Optimising a Two-Helix Minibinder Against a Glutaredoxin Domain

The target was a glutaredoxin domain-containing protein from Chloroflexota; glutaredoxins are small thiol-disulfide redox proteins. The binder was a 93-residue minibinder, here followed through successive mutants, each built on the incumbent, the best design at that point. Every structure and every binding effect described here was computed by structure-based prediction; none was measured.

Target sequence: MPLTLVMINRTSGCPQSTLARRILDDLGVDYVEQHYDVDPAVRERLLRWTGFLSIPTLYVADGDPAQPISPPEPITPGTSPRGIDRGSMLTEPSTDQLLAWLRKHGLTRASEWVLG
Starting binder sequence: NKKKKKKKKKLKLKRIKRILKDLKKEQKKSKKNFKKAKKKVKRMEKKARNSDSMKDYKEYLEELEDFQDMRKNLEKHYDVYQQFKKKYKKLKQ

Modelled complex:
Amino acid sequence: MPLTLVMINRTSGCPQSTLARRILDDLGVDYVEQHYDVDPAVRERLLRWTGFLSIPTLYVADGDPAQPISPPEPITPGTSPRGIDRGSMLTEPSTDQLLAWLRKHGLTRASEWVLG
Amino acid sequence: NKKKKKKKKKLKLKRIKRILKDLKKEQKKSKKNFKKAKKKVKRMEKKARNSDSMKDYKEYLEELEDFQDMRKNLEKHYDVYQQFKKKYKKLKQ
């Protein structure tokens, strides 16, 4: 089964999600977008995984887009998952963090994506 | 090498310009949704006040919270747009 990149957003605009989408499109990385403000199951999973409604949250799935390829690495309870590489999952990344994470999973070969 | 540096700068400017276009598009959509949400919250406030119902009041508070989140997101959108606009002007100099 080929890997599937999933990005959890909401349907009403979020600038961080807009930026992440632009990066993925520019790099030619295919992804499936899920919206927590439309799908209650997506909302429940996002809360369970991040402790908040933190977007964008990206993860790598294998076959079932509801299942990350591995459980996201635990973080200290009550702390923000922002920018932390949790293995299969990455929440609210910087451009550099997103690129590094995508390369780690073999989803892009790009060495840089330019944001001054 | 001078050629490589100039080509890299041109690519950077192009990408920032596309980001600004994307952000502007989403900002317009967000403003439209914000106006709709503002009207909805106003209607629910009036209903709760007129009915003197705890159920209506709780529903109003939930919508008000969602509206306030939408307002914060719109403000964040403006800030991020200005940041990239500033980056573009600085790089083009």
């Amino acid at each position: 089964m080929p890997l599937t990149l999933v990005m959890i957003n909401r349907t009403s605009g979020c600038p961080q999600s807009t930026l992440a989408r632009r990066i993925l499109d520019d790099l030619g990385v295919d992804y499936v977008e899920q919206h927590y403000d439309v799908d209650p199951a997506v909302r429940e999973r996002l809360l369970r995984w991040t402790g908040f409604l933190s977007i964008p949250t990206l993860y790598v799935a294998d076959g079932d887009p509801a299942q990350p390829i591995s459980p996201p690495e635990p973080i200290t309870p009550g702390t923000s998952p922002r920018g932390i590489d949790r293995g299969s999952m990455l929440t609210e990344p910087s451009t550099d963090q997103l690129l590094a994470w995508l390369r780690k999973h073999g989803l892009t070969r790009a060495s840089e994506w330019v944001l001054g | 090498n001078k050629k490589k540096k100039k080509k890299k700068k041109k690519l950077k400017l192009k990408r920032i310009k596309r980001i600004l276009k994307d952000l502007k598009k989403e900002q317009k959509k967000s403003k439209k949704n914000f106006k709709k949400a503002k009207k909805k919250v106003k209607r629910m406030e009036k209903k709760a006040r007129n009915s003197d119902s705890m159920k209506d009041y709780k529903e109003y508070l939930e919508e008000l919270e969602d509206f306030q989140d939408m307002r914060k997101n719109l403000e964040k959108h403006y800030d991020v747009y200005q940041q990239f606009k500033k980056k573009y002007k600085k790089l083009k100099q």

The site posed a mixed chemical problem. Its rim was strongly charged, with target Arg10, Arg21, Arg22, Arg43 and Arg82 set among the acids Asp26, Asp37 and Glu112. Between them lay greasy ground, notably Pro15, Leu19, Trp113, Val114 and Leu115, and a small polar loop, Thr11 to Cys14. A binder therefore had to pair charges correctly, cover the nonpolar patches, and satisfy the exposed backbone of the loop. The starting design approached with two helices. On helix 1, binder Arg18 and Asp22 paired with target Asp26 and Arg22, while Ile19 and Leu23 covered nonpolar residues. On helix 2, His77, Val80 and Phe84 lay over Pro15, Leu19 and Leu115.

1. The binder with Lys55→Glu, on helix 2, was predicted to match the incumbent, which was retained. Neither the old lysine nor the new glutamate held a steady contact with the target. The reversal of charge probably mattered little because it took place away from the interface.

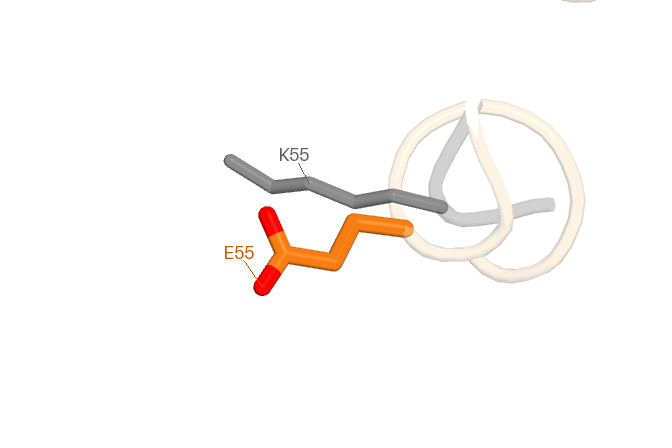
Close-up of binder Lys55→Glu, with the old side chain in gray and the new one in orange; no target residue (blue) is close enough to be drawn. Throughout, dashed lines are the polar contacts of just the one model drawn; the description keeps to bonds found in a majority of the models.

2. Lys8→Leu + Lys76→Arg was tried next; binding to the target held steady, per model, and the incumbent stayed. On helix 1, Lys8 had formed a salt bridge with target Glu112, which Leu8 could not replace. On helix 2, Lys76 had rested on Pro15, whereas Arg76 hydrogen-bonded to Gln16. The new polar contact may have offset the lost charge pair, but the two swaps were not separated.

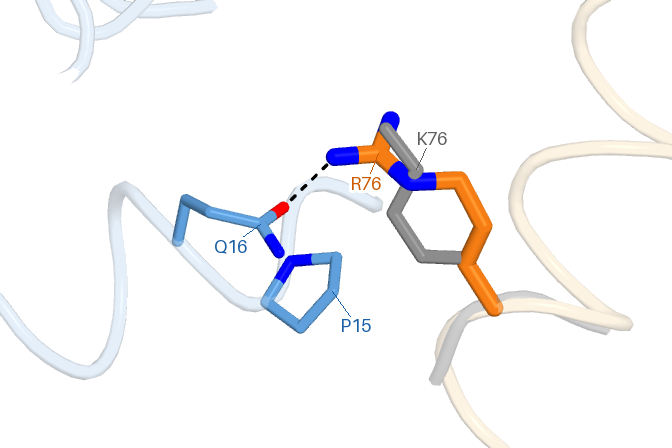
Close-up of binder Lys76→Arg beside target Pro15 and Gln16.

3. Binding to the target was examined for the Lys12→Arg + Glu62→Phe mutant, and the predicted result was a gain over the incumbent, so both swaps were carried forward. On helix 1, Lys12 had lain against target Val114; Arg12 covered Val114 and Gly116. On helix 2, Glu62 had made no steady contact, and Phe62 only grazed Arg43. The contacts changed modestly and did not show which swap was responsible.

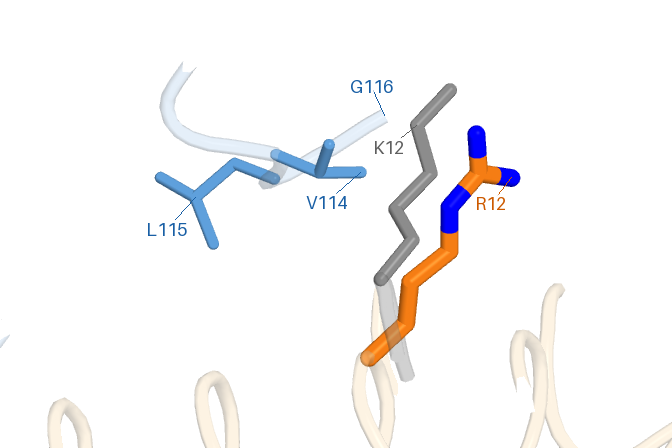
Close-up of binder Lys12→Arg beside target Val114, Leu115 and Gly116.

4. Here Leu23→Phe + Glu65→Leu was examined. Predicted binding was unaffected by it, and the incumbent stood. Phe23, on helix 1, covered the same target residues as Leu23 had, Pro15 and Thr18. On helix 2, Glu65 had touched Arg43 only lightly, and Leu65 found no steady partner. Nearby, Glu26 and Lys29 lost hydrogen bonds to the loop backbone while Glu26 gained a salt bridge with Arg21, an exchange that may explain the even result.

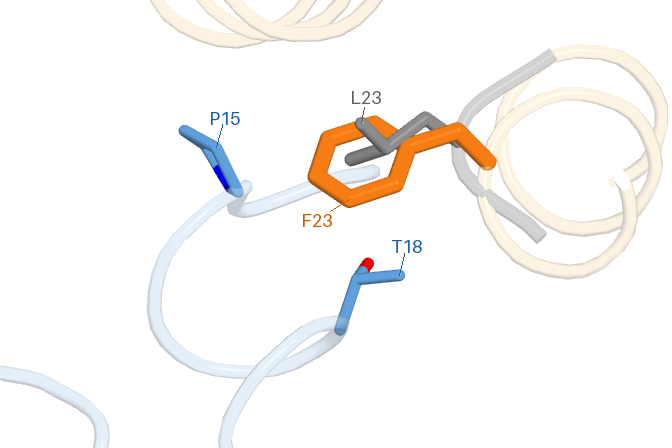
Close-up of binder Leu23→Phe beside target Pro15 and Thr18.

5. The consequence of Arg15→Leu + Ser30→Arg, both on helix 1, was greatly weakened predicted binding, and the incumbent was kept. Arg15 had bridged to target Asp26, lain against Trp113 and hydrogen-bonded to the backbone of Val114; Ser30 had hydrogen-bonded to the backbone of Gly13. The model could not place the mutant reliably, so its new contacts are unknown. Leucine cannot form the charge pair with Asp26, which may have contributed, but the bulkier Arg30 could equally be at fault.

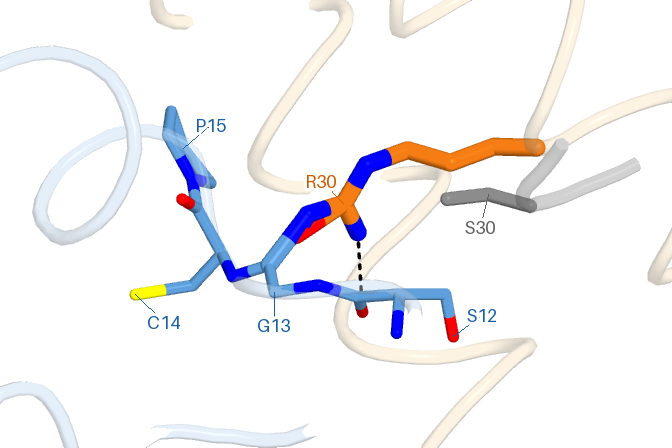
Close-up of binder Ser30→Arg beside target Ser12, Gly13, Cys14 and Pro15.

6. The binder with Asp22→Glu + Lys87→Leu was predicted to underperform the incumbent, which was retained. On helix 1, Glu22 kept the salt bridge that Asp22 had made with target Arg22. On helix 2, Leu87 touched Leu115 lightly, much as Lys87 had touched Leu115 and Gly116. Elsewhere, Ile19 lost its contacts with Leu19 and Leu115, and Phe84 lost Leu19. This shrinkage of nonpolar contact is a likely reason for the loss, though neither swap can be blamed alone.

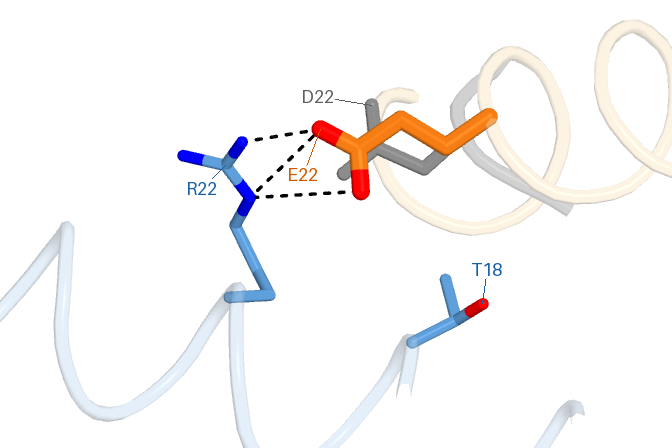
Close-up of binder Asp22→Glu beside target Thr18 and Arg22.

7. Arg18→Ser + Asp66→Leu was tried; binding to the target dropped sharply, per model, and the incumbent stood. On helix 1, Arg18 had bridged to target Asp26 while lying against Arg22, despite their like charges; Ser18 kept only a hydrogen bond to Arg22. On helix 2, Asp66 had bridged to Arg10, and Leu66 rested on Tyr36 instead. Two salt bridges were thus lost together, which probably outweighed the new contacts.

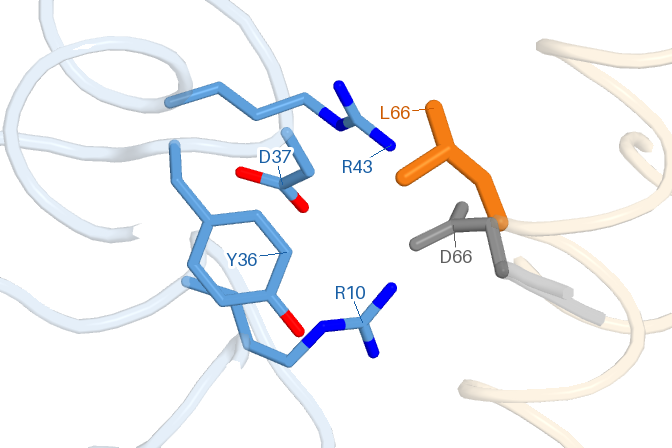
Close-up of binder Asp66→Leu beside target Arg10, Tyr36, Asp37 and Arg43.

8. Binding to the target was examined for the Asp22→Leu mutant, and the predicted result was a large loss relative to the incumbent, which was kept. Asp22, on helix 1, had paired with target Arg22. No reliable placement was obtained for the mutant. With a single swap there was no other edit to blame: leucine has no charge to offer Arg22, and this is the likely cause.

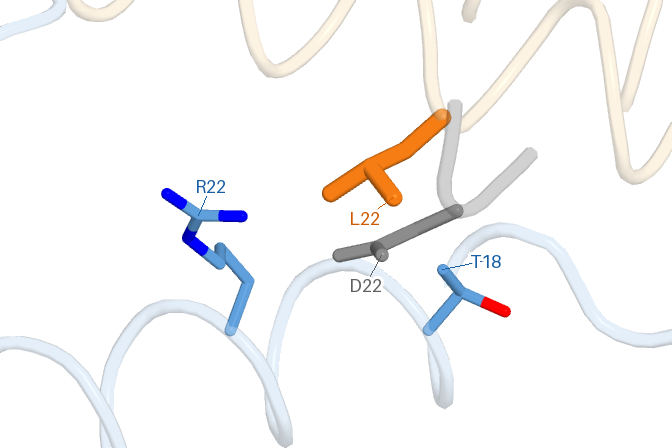
Close-up of binder Asp22→Leu beside target Thr18 and Arg22.

9. Here Arg18→Trp + Asp66→Trp was examined. Predicted binding was greatly diminished by it, and the incumbent stayed. The residues replaced had supplied the salt bridges to target Asp26, from helix 1, and Arg10, from helix 2. The mutant's pose was too uncertain to read. Tryptophan is large but uncharged, so it could not have restored either pair; which position mattered more remained unresolved.

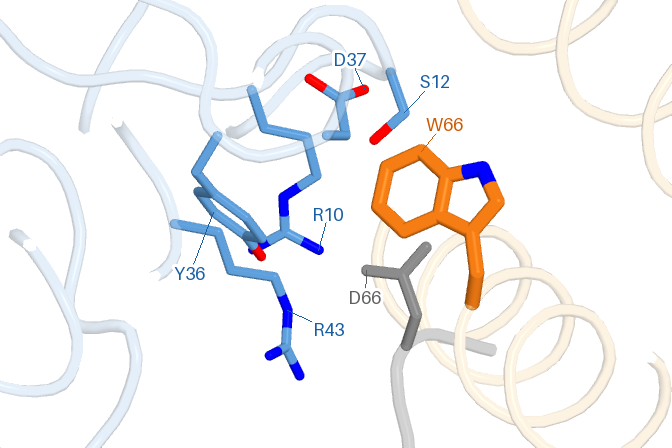
Close-up of binder Asp66→Trp beside target Arg10, Ser12, Tyr36, Asp37 and Arg43.

10. The consequence of Glu26→Lys + Asp66→Ser was greatly weakened predicted binding, and the incumbent was retained. On helix 1, Glu26 had lain against target Ser12 and hydrogen-bonded to the backbone of Gly13; on helix 2, Asp66 had bridged to Arg10. Again the model gave no dependable pose. Both swaps removed negative charge from a site rich in arginine, a plausible reason, though their shares cannot be divided.

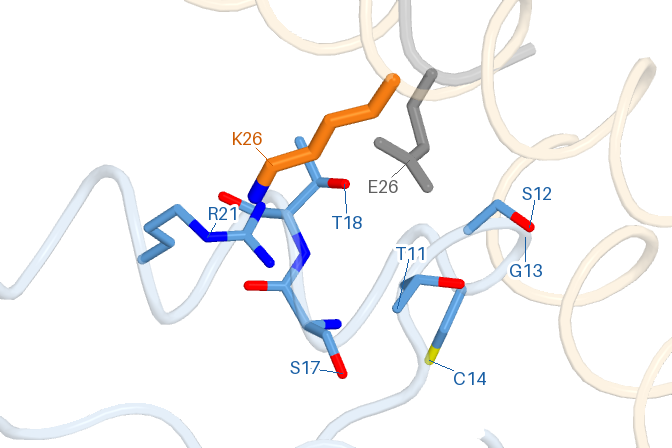
Close-up of binder Glu26→Lys, laid onto the earlier design's pose, beside target residues including Ser12, Gly13, Thr18 and Arg21.

11. The binder with His77→Phe, on helix 2, was predicted to outbind the incumbent, and it took that place. His77 had rested on target Gly13 and Pro15; Phe77 covered both and reached Cys14. Glu26 and Lys29 lost hydrogen bonds to the loop backbone, while Glu26 settled against Thr18. The gain probably came from a more nonpolar ring on this surface, enough to outweigh the lost hydrogen bonds.

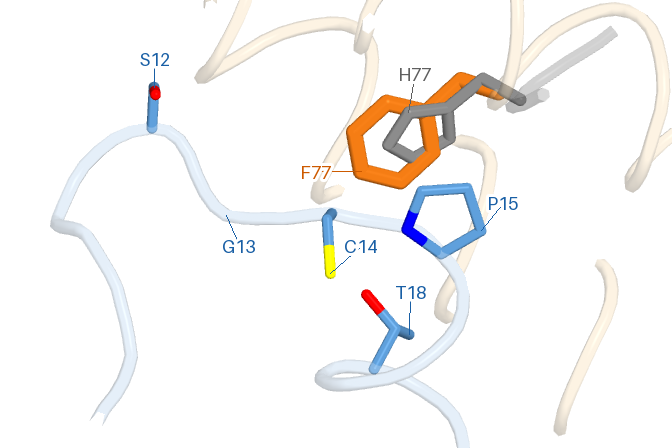
Close-up of binder His77→Phe beside target Ser12, Gly13, Cys14, Pro15 and Thr18.

12. Ser30→Asn was tried on helix 1; binding to the target rose, per model, and the swap was carried forward. Ser30 had made only slight contact with target Ser12. Asn30 lay firmly against it, and its side chain hydrogen-bonded to the backbone of Gly13. Glu26 and Lys29 also regained hydrogen bonds to the loop backbone, although Asn73 lost one. The longer polar side chain probably suited this loop better.

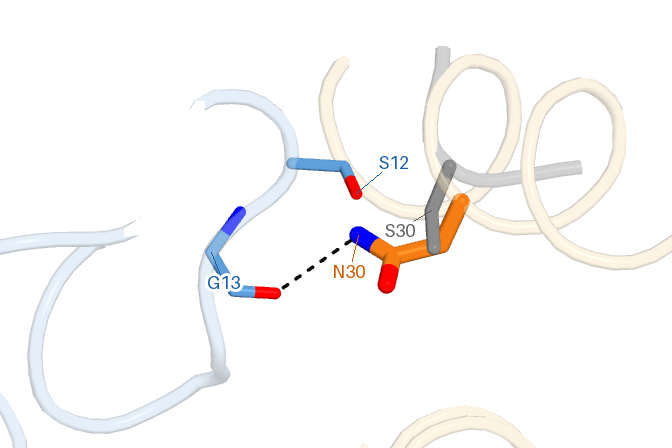
Close-up of binder Ser30→Asn beside target Ser12 and Gly13.

13. Binding to the target was examined for the Asn73→Gly + Phe77→Leu mutant, and the predicted result was a large loss relative to the incumbent, which stood. On helix 2, Asn73 had lain against target Cys14, whereas Gly73 made only slight contact with Arg10 and Gly13. Leu77 kept Gly13 and Pro15 but lost Cys14. Glu26 also lost its salt bridge with Arg21. The reduced side-chain surface near Cys14 may have contributed, but the swaps were made together.

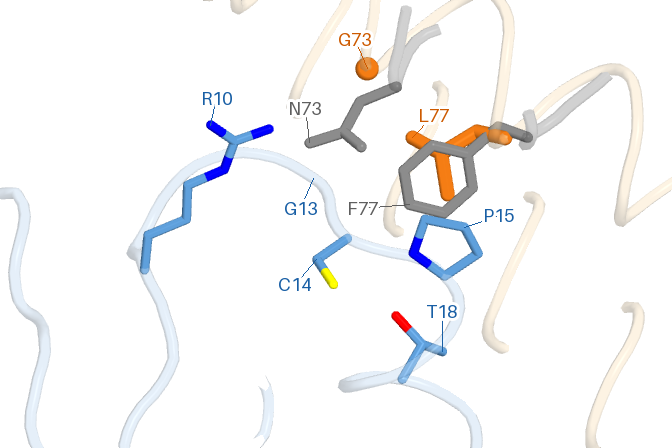
Close-up of binder Asn73→Gly and Phe77→Leu beside target Arg10, Gly13, Cys14, Pro15 and Thr18.

14. Here Glu63→Trp + Asp69→Gly was examined, both on helix 2. Predicted binding was enhanced by it, and the mutant became the incumbent. Neither original residue had a steady contact. Trp63 lay against target Asp37, while Gly69 still touched nothing consistently. Phe62, already present, now covered Tyr36 and Leu53, and Glu59 bridged to Arg43. This wider contact probably explains the gain, though the part played by Gly69 is unknown.

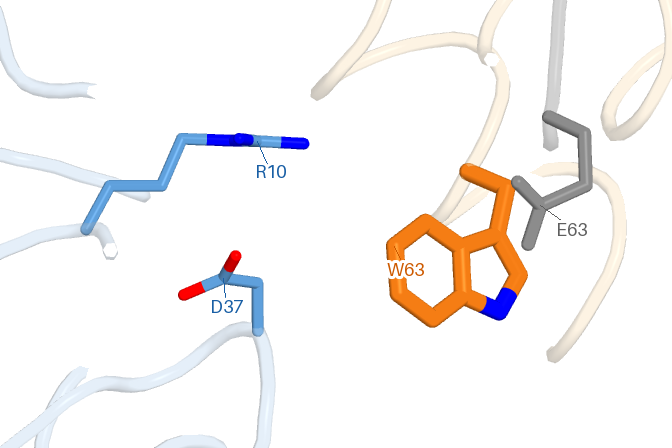
Close-up of binder Glu63→Trp beside target Arg10 and Asp37.

15. The consequence of Lys76→Glu, on helix 2, was preserved predicted binding, with no change of incumbent. Lys76 had rested on target Pro15, near the like-charged Arg82. Glu76 kept Pro15 and removed that repulsion, yet formed no salt bridge. Arg12 lost contact with Val114, and Ile19 with Leu115, which may have cancelled any benefit.

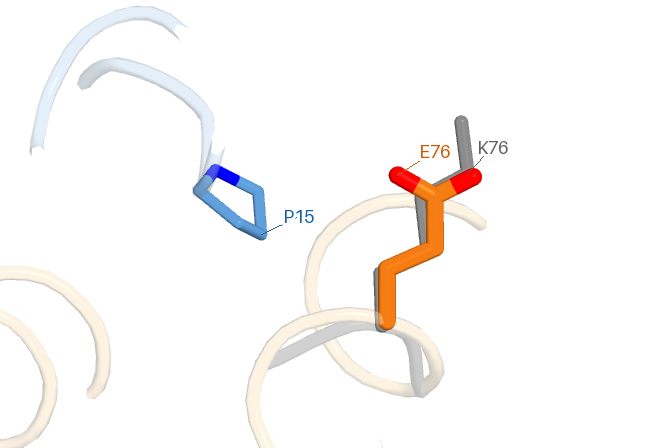
Close-up of binder Lys76→Glu beside target Pro15.

16. The binder with Met70→Ile, on helix 2, was predicted to match the incumbent, which was retained. Met70 had brushed target Arg10 and Ser12; Ile70 lay more firmly against Arg10. Against that, Lys29 lost its hydrogen bond to the backbone of Thr11, and Asn30 its contact with Ser12. One nonpolar side chain had replaced another, and the small gains and losses probably balanced.

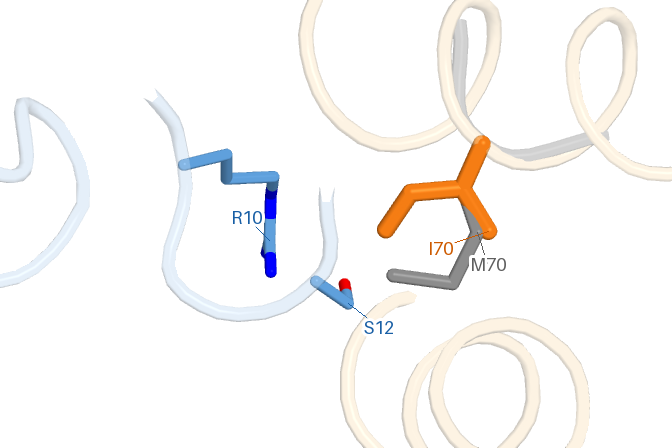
Close-up of binder Met70→Ile beside target Arg10 and Ser12.

17. Arg12→Lys + Lys25→Arg was tried on helix 1; binding to the target held steady, per model, and the incumbent stayed. Arg12 had lain against target Val114 and Leu115, and Lys12 kept only Val114. Position 25 had no steady contact with either residue. Both swaps preserved positive charge, which probably kept the effect small.

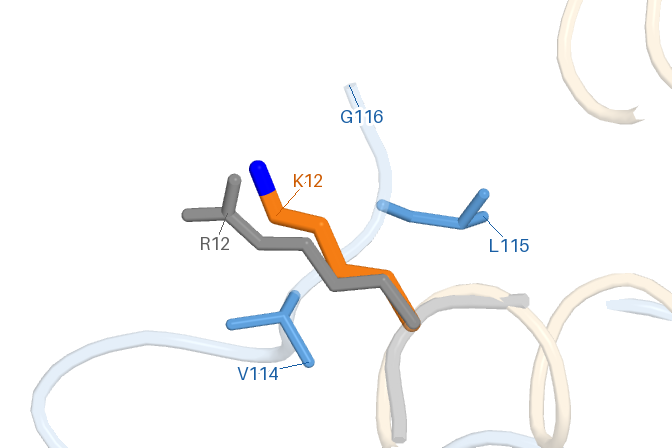
Close-up of binder Arg12→Lys, from the mutant that also carried Lys25→Arg, beside target Val114, Leu115 and Gly116.

18. Binding to the target was examined for the Arg12→Lys mutant alone, and the predicted result was parity with the incumbent, which was kept. Lys12 rested on target Leu115 and Gly116 in place of Val114 and Leu115. Either long, positively charged side chain apparently served here. This hints that Phe62 mattered more than Arg12 in their joint gain, although the surrounding design had changed since then.

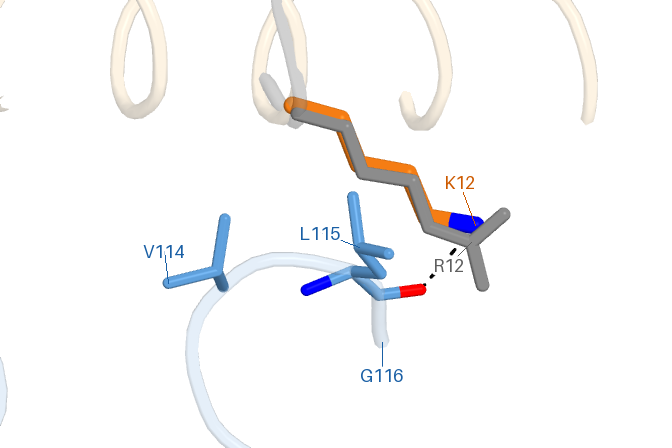
Close-up of the single swap Arg12→Lys in the binder beside target Val114, Leu115 and Gly116.

The best design overall was the mutant carrying Lys12→Arg, Ser30→Asn, Glu62→Phe, Glu63→Trp, Asp69→Gly and His77→Phe. It was predicted to bind far better than the starting design, with a confidently modelled interface.

Final binder sequence: NKKKKKKKKKLRLKRIKRILKDLKKEQKKNKKNFKKAKKKVKRMEKKARNSDSMKDYKEYLFWLEDFQGMRKNLEKFYDVYQQFKKKYKKLKQ

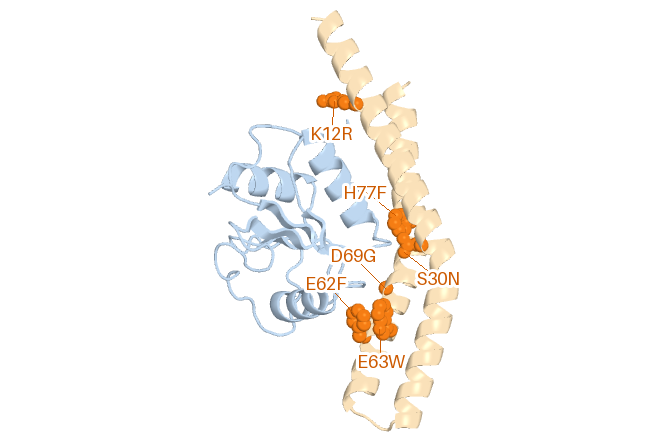
The whole final complex, with the target in pale blue, the binder in pale orange, and the side chains that differ from the start as orange spheres.

What this target wants from a binder, as far as the predictions show, is matched charge around a nonpolar centre. The clearest requirement was an acid at binder position 22, facing target Arg22: leucine alone was heavily penalised. Aspartate was favored over glutamate, but glutamate was tried only alongside a change at position 87. The predictions also favored keeping Arg15 and Arg18 for target Asp26, Glu26 for the Gly13 backbone, and Asp66 for Arg10. Every mutant that altered these four fared far worse, but always with two swaps at once, so their individual weights remain open.

At the loop, asparagine at position 30 was favored over serine, a result from a single swap. Phenylalanine at position 77 was likewise favored over histidine against Gly13, Cys14 and Pro15; leucine there fared badly, but together with the loss of Asn73. Toward Tyr36, Asp37 and Leu53, the predictions favored aromatic residues at positions 62 and 63, again with credit shared among swaps.

Other positions were forgiving. Position 12 accepted lysine or arginine, position 76 accepted lysine or glutamate, and position 70 accepted methionine or isoleucine. Position 55, outside the interface, tolerated a reversal of charge. What the predictions advise against is trading a paired charge for a nonpolar side chain, however large, and expecting new surface contact to repay the loss.